# Substitutions in an antibody Fv against a Megamimivirinae GTP-binding protein

The target was a GTP-binding protein from Megamimivirinae.

Target sequence: MSHNIASTIRNYYPKLFVKETIQNDFKLPPEKYDGHIEYKRTLINCDNIKIEQYATQMKWRIFQRKKLRATYFIGVDDDGSIYGLDNNELFESFKCFIEIANKINASIIGVNVIQINNKIIIKTGVMKKKMENEYIDFEDNNNY

Starting Fv, numbered sequentially along each chain: VH: EVTLKESGPALVKPTQTLTLTCTFSGFSANDQQVGVGWIRQPPGKALEWLANIWWDGKKAYNPSLKNRLTISKDTSKNQVVLTMTNMDPVDTATYYCARIFLGTIEVWGQGTMVTVSS VL: DIQMTQSPSSLSASVGDRVTITCLASEDIKNYLAWYQQKPGKAPKLLIYAASLLQSGVPSRFSGSGSGTDYTLTISSLQPEDFATYYCQQNYNDAYTFGGGTKVEIK

Here is the predicted structure of the unmutated complex.
Amino acid sequence: MSHNIASTIRNYYPKLFVKETIQNDFKLPPEKYDGHIEYKRTLINCDNIKIEQYATQMKWRIFQRKKLRATYFIGVDDDGSIYGLDNNELFESFKCFIEIANKINASIIGVNVIQINNKIIIKTGVMKKKMENEYIDFEDNNNY
Amino acid sequence: EVTLKESGPALVKPTQTLTLTCTFSGFSANDQQVGVGWIRQPPGKALEWLANIWWDGKKAYNPSLKNRLTISKDTSKNQVVLTMTNMDPVDTATYYCARIFLGTIEVWGQGTMVTVSS
Amino acid sequence: DIQMTQSPSSLSASVGDRVTITCLASEDIKNYLAWYQQKPGKAPKLLIYAASLLQSGVPSRFSGSGSGTDYTLTISSLQPEDFATYYCQQNYNDAYTFGGGTKVEIK
Repeated sequence: MSHNIASTIRNYYPKLFVKETIQNDFKLPPEKYDGHIEYKRTLINCDNIKIEQYATQMKWRIFQRKKLRATYFIGVDDDGSIYGLDNNELFESFKCFIEIANKINASIIGVNVIQINNKIIIKTGVMKKKMENEYIDFEDNNNY
Repeated sequence: EVTLKESGPALVKPTQTLTLTCTFSGFSANDQQVGVGWIRQPPGKALEWLANIWWDGKKAYNPSLKNRLTISKDTSKNQVVLTMTNMDPVDTATYYCARIFLGTIEVWGQGTMVTVSS
Repeated sequence: DIQMTQSPSSLSASVGDRVTITCLASEDIKNYLAWYQQKPGKAPKLLIYAASLLQSGVPSRFSGSGSGTDYTLTISSLQPEDFATYYCQQNYNDAYTFGGGTKVEIK
């Protein structure tokens, strides 16, 4: 690949930690109805209506536990199967993800570009920004 | 819907300082990976980038105009202001502001024509 | 300062033609290149970003290619609404620069 995906994300998001993982035995369970983990096959063709809907869903996922963090897997179907992203889908999905996070003033806390055989997915996290005069308990819980 | 609109004087005398305001809606100047930039275009000529201001307050200026340009933002008013000193007739141009996302200029204002003459 | 040399400066073409516009950077810009379309009296519109990625809502007849210093915008079958001026622009560094533009006119 003449254009490294992780390095492109790092350049467009220079304060974000971005890593690459190659993991041929990567497997995911089906998405749980509740909890802090969300699967998206893609985030393409996001109009304002979709962005509002996804922002509400993201906020709900963030508030599922005390850490006030959510984990997204993009390129993964709800049953946990790996869809994989082509280059356009990947960059469009990441752009839409940032727009969704901005809608609810959530911070993106990391990106892992995971290569599984010939397929690429993104694992990324968002957290609620600390607001002035708001107390948030940051005691450690397991973070997927 | 993201929109941007430039405002300022249509006519400026040589040596005067130009102040342009970009008023926008549909996003915050503090949104992650968002910037607001200024680009100009003299009549019948190519686009020329002037300055950017980013969500984190970082600024960048066209090196050939650096001593003449100042960019600032007021997030509460959804405004970005460009100041350009010592105007000259060669600075006659349409001035655009634009939303920059992930380093790419994505959405442009309609532009405002500024004429510099005595 | 990264200079962008765009060619040709103008061209004449007929509806249905394949049109190719080139952009040469003075140094390697690592695919940090955008293409814009501008119609008379209007603001520019983003077509292509990151050298080859199609902006949402842009017709698939537009494509971008290239790497390093050499980049190309291609319109596979020119339509009447495509007669405009096209600009390349690098965002590899903090000092953005545009090419000189290519005016595409009706033959």

The structures and binding outcomes here are all predictions, with no experimental measurements behind them.

## Step 1: Heavy-chain Phe101 and light-chain Leu54

Consider heavy-chain phenylalanine 101 to aspartate, together with light-chain leucine 54 to glutamine. Predicted affinity fell far below that of the starting design, which remained the parent, the best design so far.

Heavy-chain Phe101 had rested against the target's helical residues Lys95, Ile98 and Glu99, while light-chain Leu54 only grazed target Asn88 and Glu92. The variant could not be placed reliably on the target. Losing the ring and putting a negative charge near target Glu99 was the likelier cause, though neither substitution was tested alone.

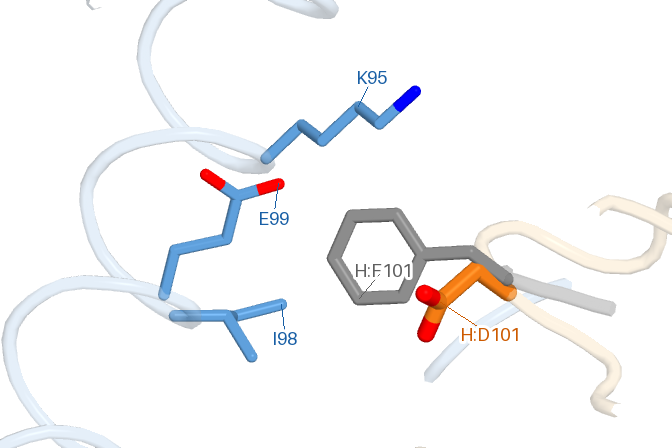
Heavy-chain phenylalanine 101 (gray) to aspartate (orange), with target Lys95, Ile98 and Glu99 in blue. Throughout, dashed lines are the polar contacts of just the one model drawn; only those that persist from model to model count as bonds in the text.

## Step 2: Light-chain Tyr32

Here light-chain tyrosine 32 to isoleucine was examined. Modelled binding was enhanced, and the variant became the parent.

The tyrosine had lain against target Asn11 and Tyr12 and hydrogen-bonded to Asn11. Isoleucine kept both packing contacts without that bond, and a hydrogen bond from light-chain Tyr49 to target Glu92 also disappeared. A compact nonpolar side chain may fit better here, but the contacts alone did not explain the gain.

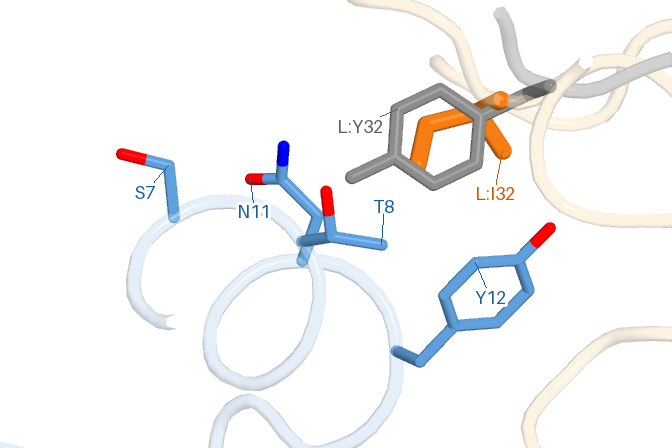
Light-chain tyrosine 32 to isoleucine, beside target Ser7, Thr8, Asn11 and Tyr12.

## Step 3: Heavy-chain Leu102 and light-chain Ser56

In the variant combining heavy-chain leucine 102 to isoleucine with light-chain serine 56 to alanine, predicted recognition of the target was about equal to the parent's. The parent was kept.

The leucine had nestled among target Tyr12, Tyr13, Lys95 and Ile98, and isoleucine retained all but Ile98. The alanine brushed target Glu92, where serine had made no lasting contact. Both swaps were conservative, which may explain the similar outcome.

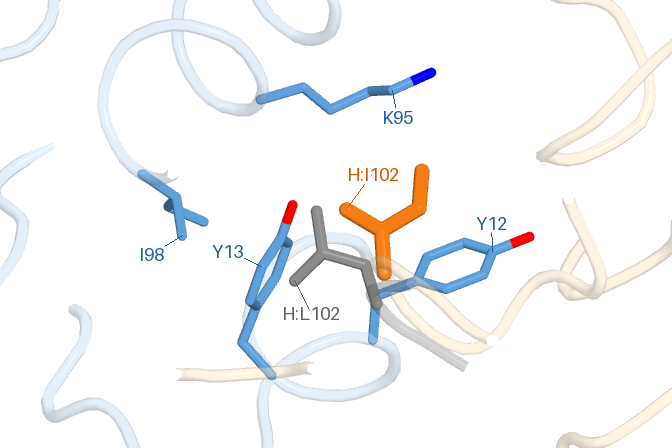
Heavy-chain leucine 102 to isoleucine, among target Tyr12, Tyr13, Lys95 and Ile98.

## Step 4: Heavy-chain Asp56 and Thr104

For heavy-chain aspartate 56 to tyrosine plus heavy-chain threonine 104 to tyrosine, the affinity prediction was a decline from the parent. Neither was carried forward.

The aspartate had formed a salt bridge with target Lys15, and the threonine had lightly touched target Tyr12. Neither tyrosine found a steady partner, so the pair apparently gave up a charge interaction and got nothing back.

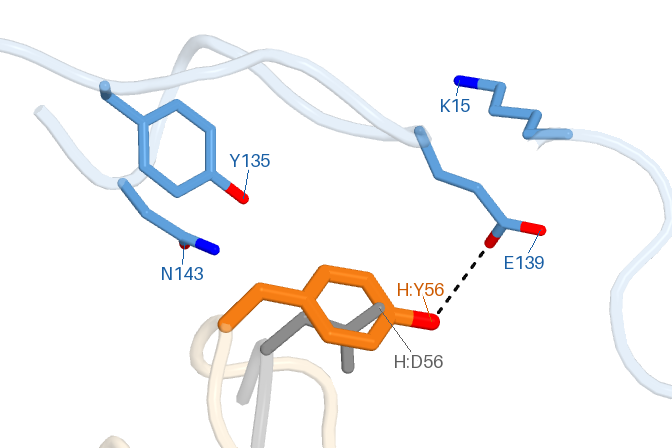
Heavy-chain aspartate 56 to tyrosine, with target Lys15, Tyr135, Glu139 and Asn143.

## Step 5: Heavy-chain Leu102

The computed affinity conferred by heavy-chain leucine 102 to aspartate trailed the parent's by a wide margin, and the substitution was dropped.

Leucine had been surrounded by target Tyr12, Tyr13, Lys95 and Ile98, whereas the aspartate variant had no dependable binding arrangement. Burying a carboxylate among rings and aliphatic chains means stripping away its water, a cost that target Lys95 probably could not repay.

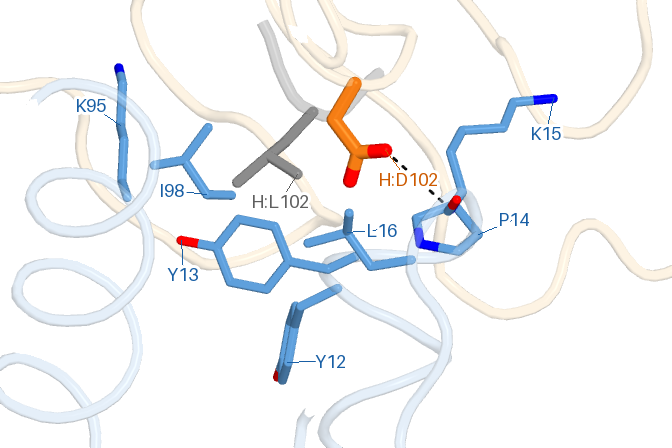
Heavy-chain leucine 102 to aspartate, with target residues including Tyr12, Tyr13, Lys95 and Ile98.

## Step 6: Heavy-chain Phe101 and light-chain Lys30

Consider heavy-chain phenylalanine 101 to isoleucine, paired with light-chain lysine 30 to leucine. Expected affinity was sharply lowered, so the parent stayed.

The lysine had only skimmed target Asn11, while the phenylalanine had spanned target Lys95, Ile98 and Glu99. The variant's position was too uncertain to assign new contacts. Alongside step 1, this suggested that heavy-chain position 101 needs a broad, flat ring as well as hydrophobicity, although the light-chain substitution may have contributed.

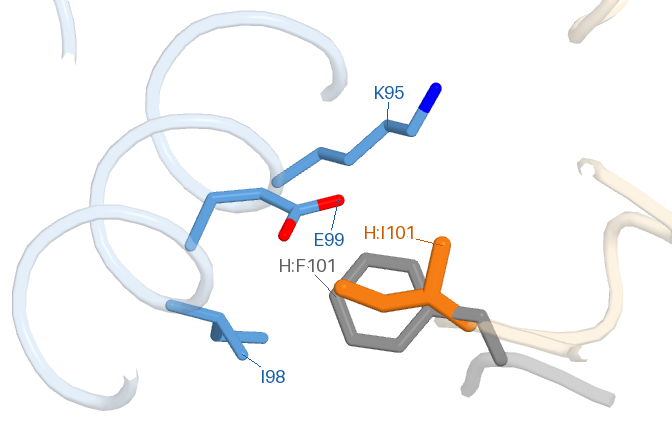
Heavy-chain phenylalanine 101 to isoleucine, beside target Lys95, Ile98 and Glu99.

## Step 7: Heavy-chain Gly103

This step examined heavy-chain glycine 103 to phenylalanine. Predicted binding was essentially unaffected, and the parent was retained.

The new ring leaned on target Tyr12, which glycine had scarcely reached, and heavy-chain Gln33 picked up contact with target Leu16. However, the salt bridge between heavy-chain Arg99 and target Glu99 was lost. The gains and the loss may have cancelled.

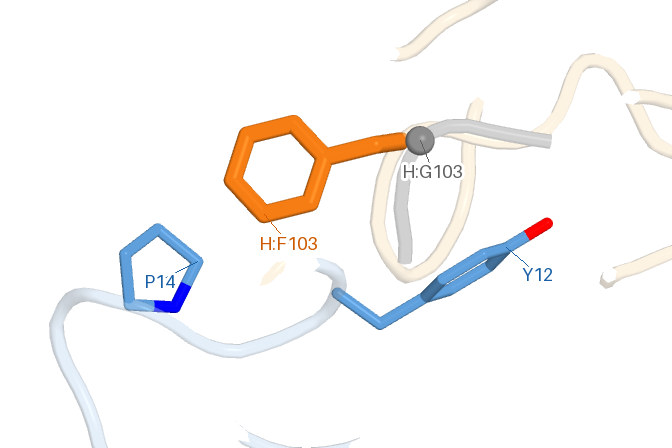
Heavy-chain glycine 103 to phenylalanine, near target Tyr12 and Pro14.

## Step 8: Heavy-chain Thr104 and light-chain Leu54

With heavy-chain threonine 104 to leucine and light-chain leucine 54 to tryptophan, modelled recognition of the target improved over the parent. Both substitutions were carried forward.

The new heavy-chain leucine turned a glancing contact with target Tyr12 into real packing. The tryptophan kept the backbone hydrogen bond that its position made to target Asn88 in the parent, and also settled against that residue. Light-chain Tyr49 gained contact with target Phe91 and recovered its hydrogen bond to target Glu92. Fuller packing plausibly helped, but the credit could not be divided.

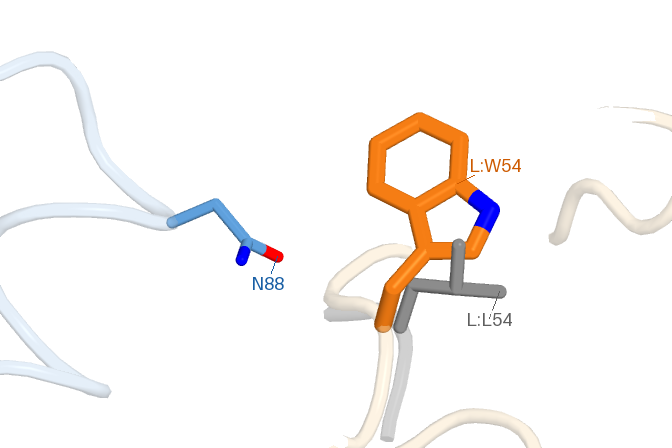
Light-chain leucine 54 to tryptophan, next to target Asn88.

## Step 9: Heavy-chain Arg99 and Leu102

The affinity prediction for heavy-chain arginine 99 to glycine with heavy-chain leucine 102 to aspartate was a steep decline from the parent. The pair was discarded.

The arginine had formed a salt bridge with target Glu99, and the leucine had sat against target Tyr13, Lys95 and Ile98. No trustworthy complex emerged without them. Because the aspartate alone had been very damaging in step 5, this result said little about the arginine.

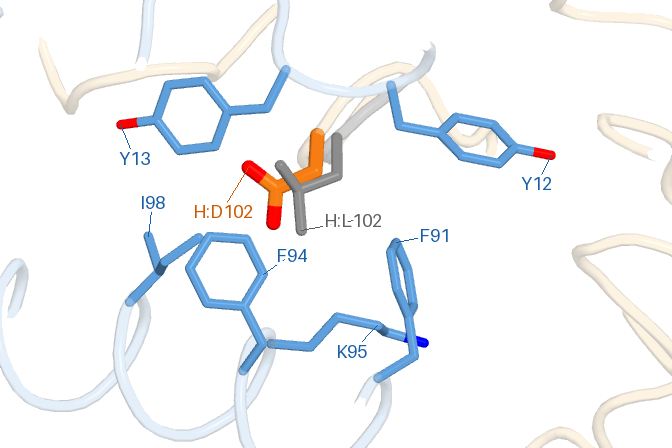
Heavy-chain leucine 102 to aspartate, overlaid on the parent's pose, with target Tyr12, Tyr13, Phe91, Phe94, Lys95 and Ile98.

## Step 10: Heavy-chain Gln32 and Gly103

The predicted affinity conferred by heavy-chain glutamine 32 to glutamate and heavy-chain glycine 103 to lysine exceeded that of the parent. This variant became the new parent.

The glutamate kept a backbone hydrogen bond to target Asn102 and formed a salt bridge with target Lys129. It gave up glutamine's side-chain hydrogen bonds to target Asn102 and the backbone of Ala106 and Ile108, along with packing against target Ser107 and Ile108. The new lysine lay along target Tyr12 and hydrogen-bonded to the backbone of target Asn11, a natural role for a hydrocarbon stem with a charged tip.

Elsewhere, heavy-chain Gln33 reached target Ile98, while heavy-chain Trp55 and Asp56 lost their hold on target Lys15. The new interactions apparently outweighed these losses, though neither substitution was isolated.

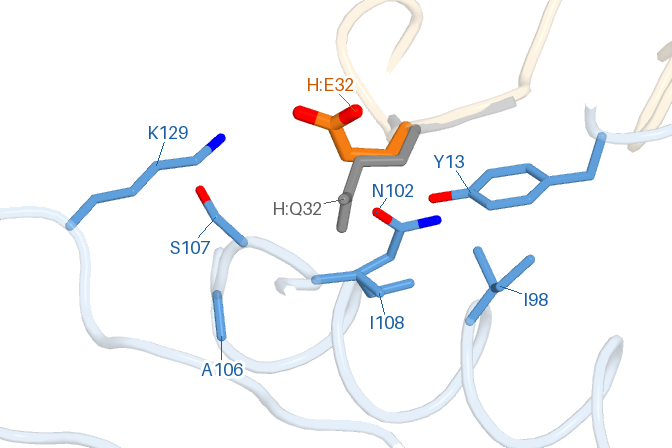
Heavy-chain glutamine 32 to glutamate, with target residues including Asn102, Ala106, Ser107, Ile108 and Lys129.

## Step 11: Heavy-chain Leu104 and light-chain Ile32

Consider heavy-chain leucine 104 to threonine, with light-chain isoleucine 32 to glutamine. Computed affinity was lowered relative to the parent, which was kept.

The leucine had contacted target Tyr12 and Lys95, but threonine held neither. The isoleucine's packing against target Asn11 and Tyr12 gave way to faint glutamine contacts with target Thr8 and Tyr12. Light-chain Gln55 also lost a hydrogen bond to target Lys95. Together, the polar replacements probably loosened the fit around target Tyr12.

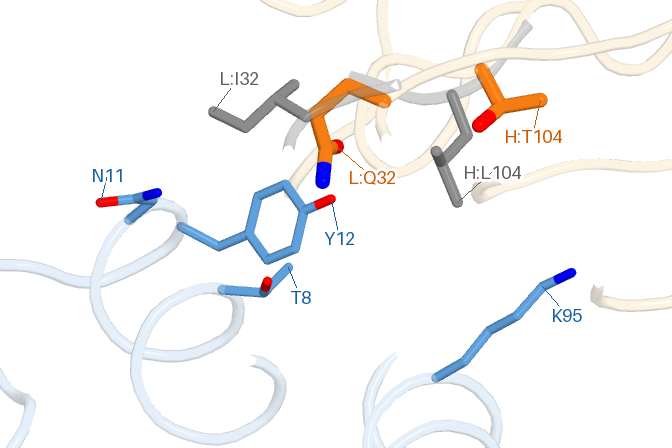
Light-chain isoleucine 32 to glutamine and heavy-chain leucine 104 to threonine, with target Thr8, Asn11, Tyr12 and Lys95.

## Step 12: Heavy-chain Leu104 and light-chain Lys30

Here heavy-chain leucine 104 to glutamate was examined alongside light-chain lysine 30 to serine. Predicted binding was diminished, and neither was adopted.

Glutamate only grazed target Tyr12, where leucine had engaged both that ring and target Lys95. Serine lost the backbone hydrogen bond that light-chain Lys30 had made to target Asn11. Hydrogen bonds also vanished between heavy-chain Lys103 and target Asn11, light-chain Tyr49 and target Glu92, and light-chain Ala50 and target Tyr12. Either substitution could have caused this wider loosening.

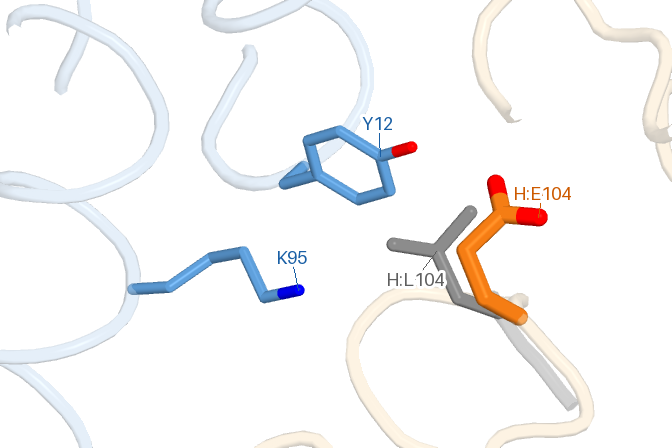
Heavy-chain leucine 104 to glutamate, near target Tyr12 and Lys95.

## Step 13: Heavy-chain Leu102

In the heavy-chain leucine 102 to phenylalanine variant, modelled recognition of the target was poorer than in the parent. Leucine stayed.

Phenylalanine preserved the leucine's contacts with target Tyr13, Phe94, Lys95 and Ile98 and added target Tyr12 and Phe91, so lost contacts could not explain the decline. The larger, rigid ring may have crowded a pocket better sized for leucine or isoleucine.

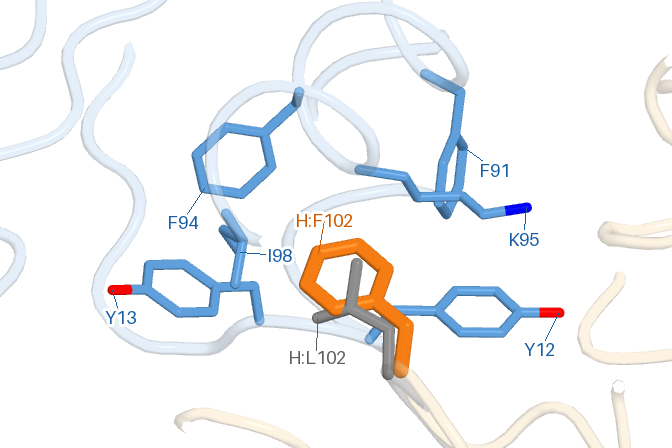
Heavy-chain leucine 102 to phenylalanine, among target Tyr12, Tyr13, Phe91, Phe94, Lys95 and Ile98.

## Step 14: Light-chain Tyr49

For light-chain tyrosine 49 to proline, the affinity prediction was a large decline from the parent, which remained in place.

This framework tyrosine had covered target Phe91, Glu92 and Lys95 and hydrogen-bonded to Glu92. Proline reached only Phe91. Heavy-chain contacts shifted too: Leu102 gained target Tyr12, Leu104 traded target Lys95 for Phe91, Gln33 left target Ile98, and Lys103 lost its bond to target Asn11. Besides removing the aromatic ring and hydroxyl, proline may have distorted the local backbone.

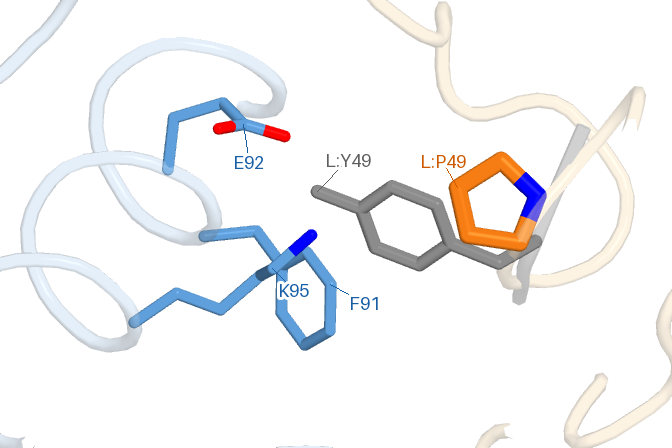
Light-chain tyrosine 49 to proline, beside target Phe91, Glu92 and Lys95.

## The resulting design

The best design overall was the step 10 variant, predicted to bind far better than the start, with a confidently modelled interface. Its heavy-chain substitutions were glutamine 32 to glutamate, glycine 103 to lysine and threonine 104 to leucine. Its light-chain substitutions were tyrosine 32 to isoleucine and leucine 54 to tryptophan.

Final sequence: VH: EVTLKESGPALVKPTQTLTLTCTFSGFSANDEQVGVGWIRQPPGKALEWLANIWWDGKKAYNPSLKNRLTISKDTSKNQVVLTMTNMDPVDTATYYCARIFLKLIEVWGQGTMVTVSS VL: DIQMTQSPSSLSASVGDRVTITCLASEDIKNILAWYQQKPGKAPKLLIYAASLWQSGVPSRFSGSGSGTDYTLTISSLQPEDFATYYCQQNYNDAYTFGGGTKVEIK

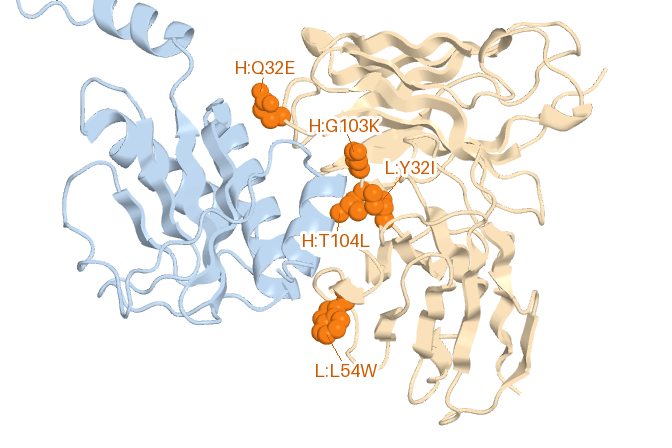
The whole final complex, with the target in pale blue, the binder in pale orange and side chains that differ from the start as orange spheres.

## What this target wants from a binder

The predictions favored a nonpolar core against target Tyr12, Tyr13 and the helix face from Phe91 to Glu99. That meant phenylalanine at heavy-chain 101, a medium aliphatic side chain at heavy-chain 102, leucine at heavy-chain 104, isoleucine at light-chain 32 and tyrosine at light-chain 49. The preferences at heavy-chain 101 and 104 rested on paired substitutions and were less certain.

Around that core, the favored design matched charges: heavy-chain Glu32 with target Lys129, heavy-chain Arg99 with target Glu99, and heavy-chain Glu106 with target Lys95. Heavy-chain Lys103 added a hydrogen bond to target Asn11.

The predictions argued against aspartate or a bulky ring at heavy-chain 102, proline at light-chain 49 and, more tentatively, polar replacements elsewhere in the core. Touching more of the target was not enough, and a side chain's size and polarity apparently had to suit its site.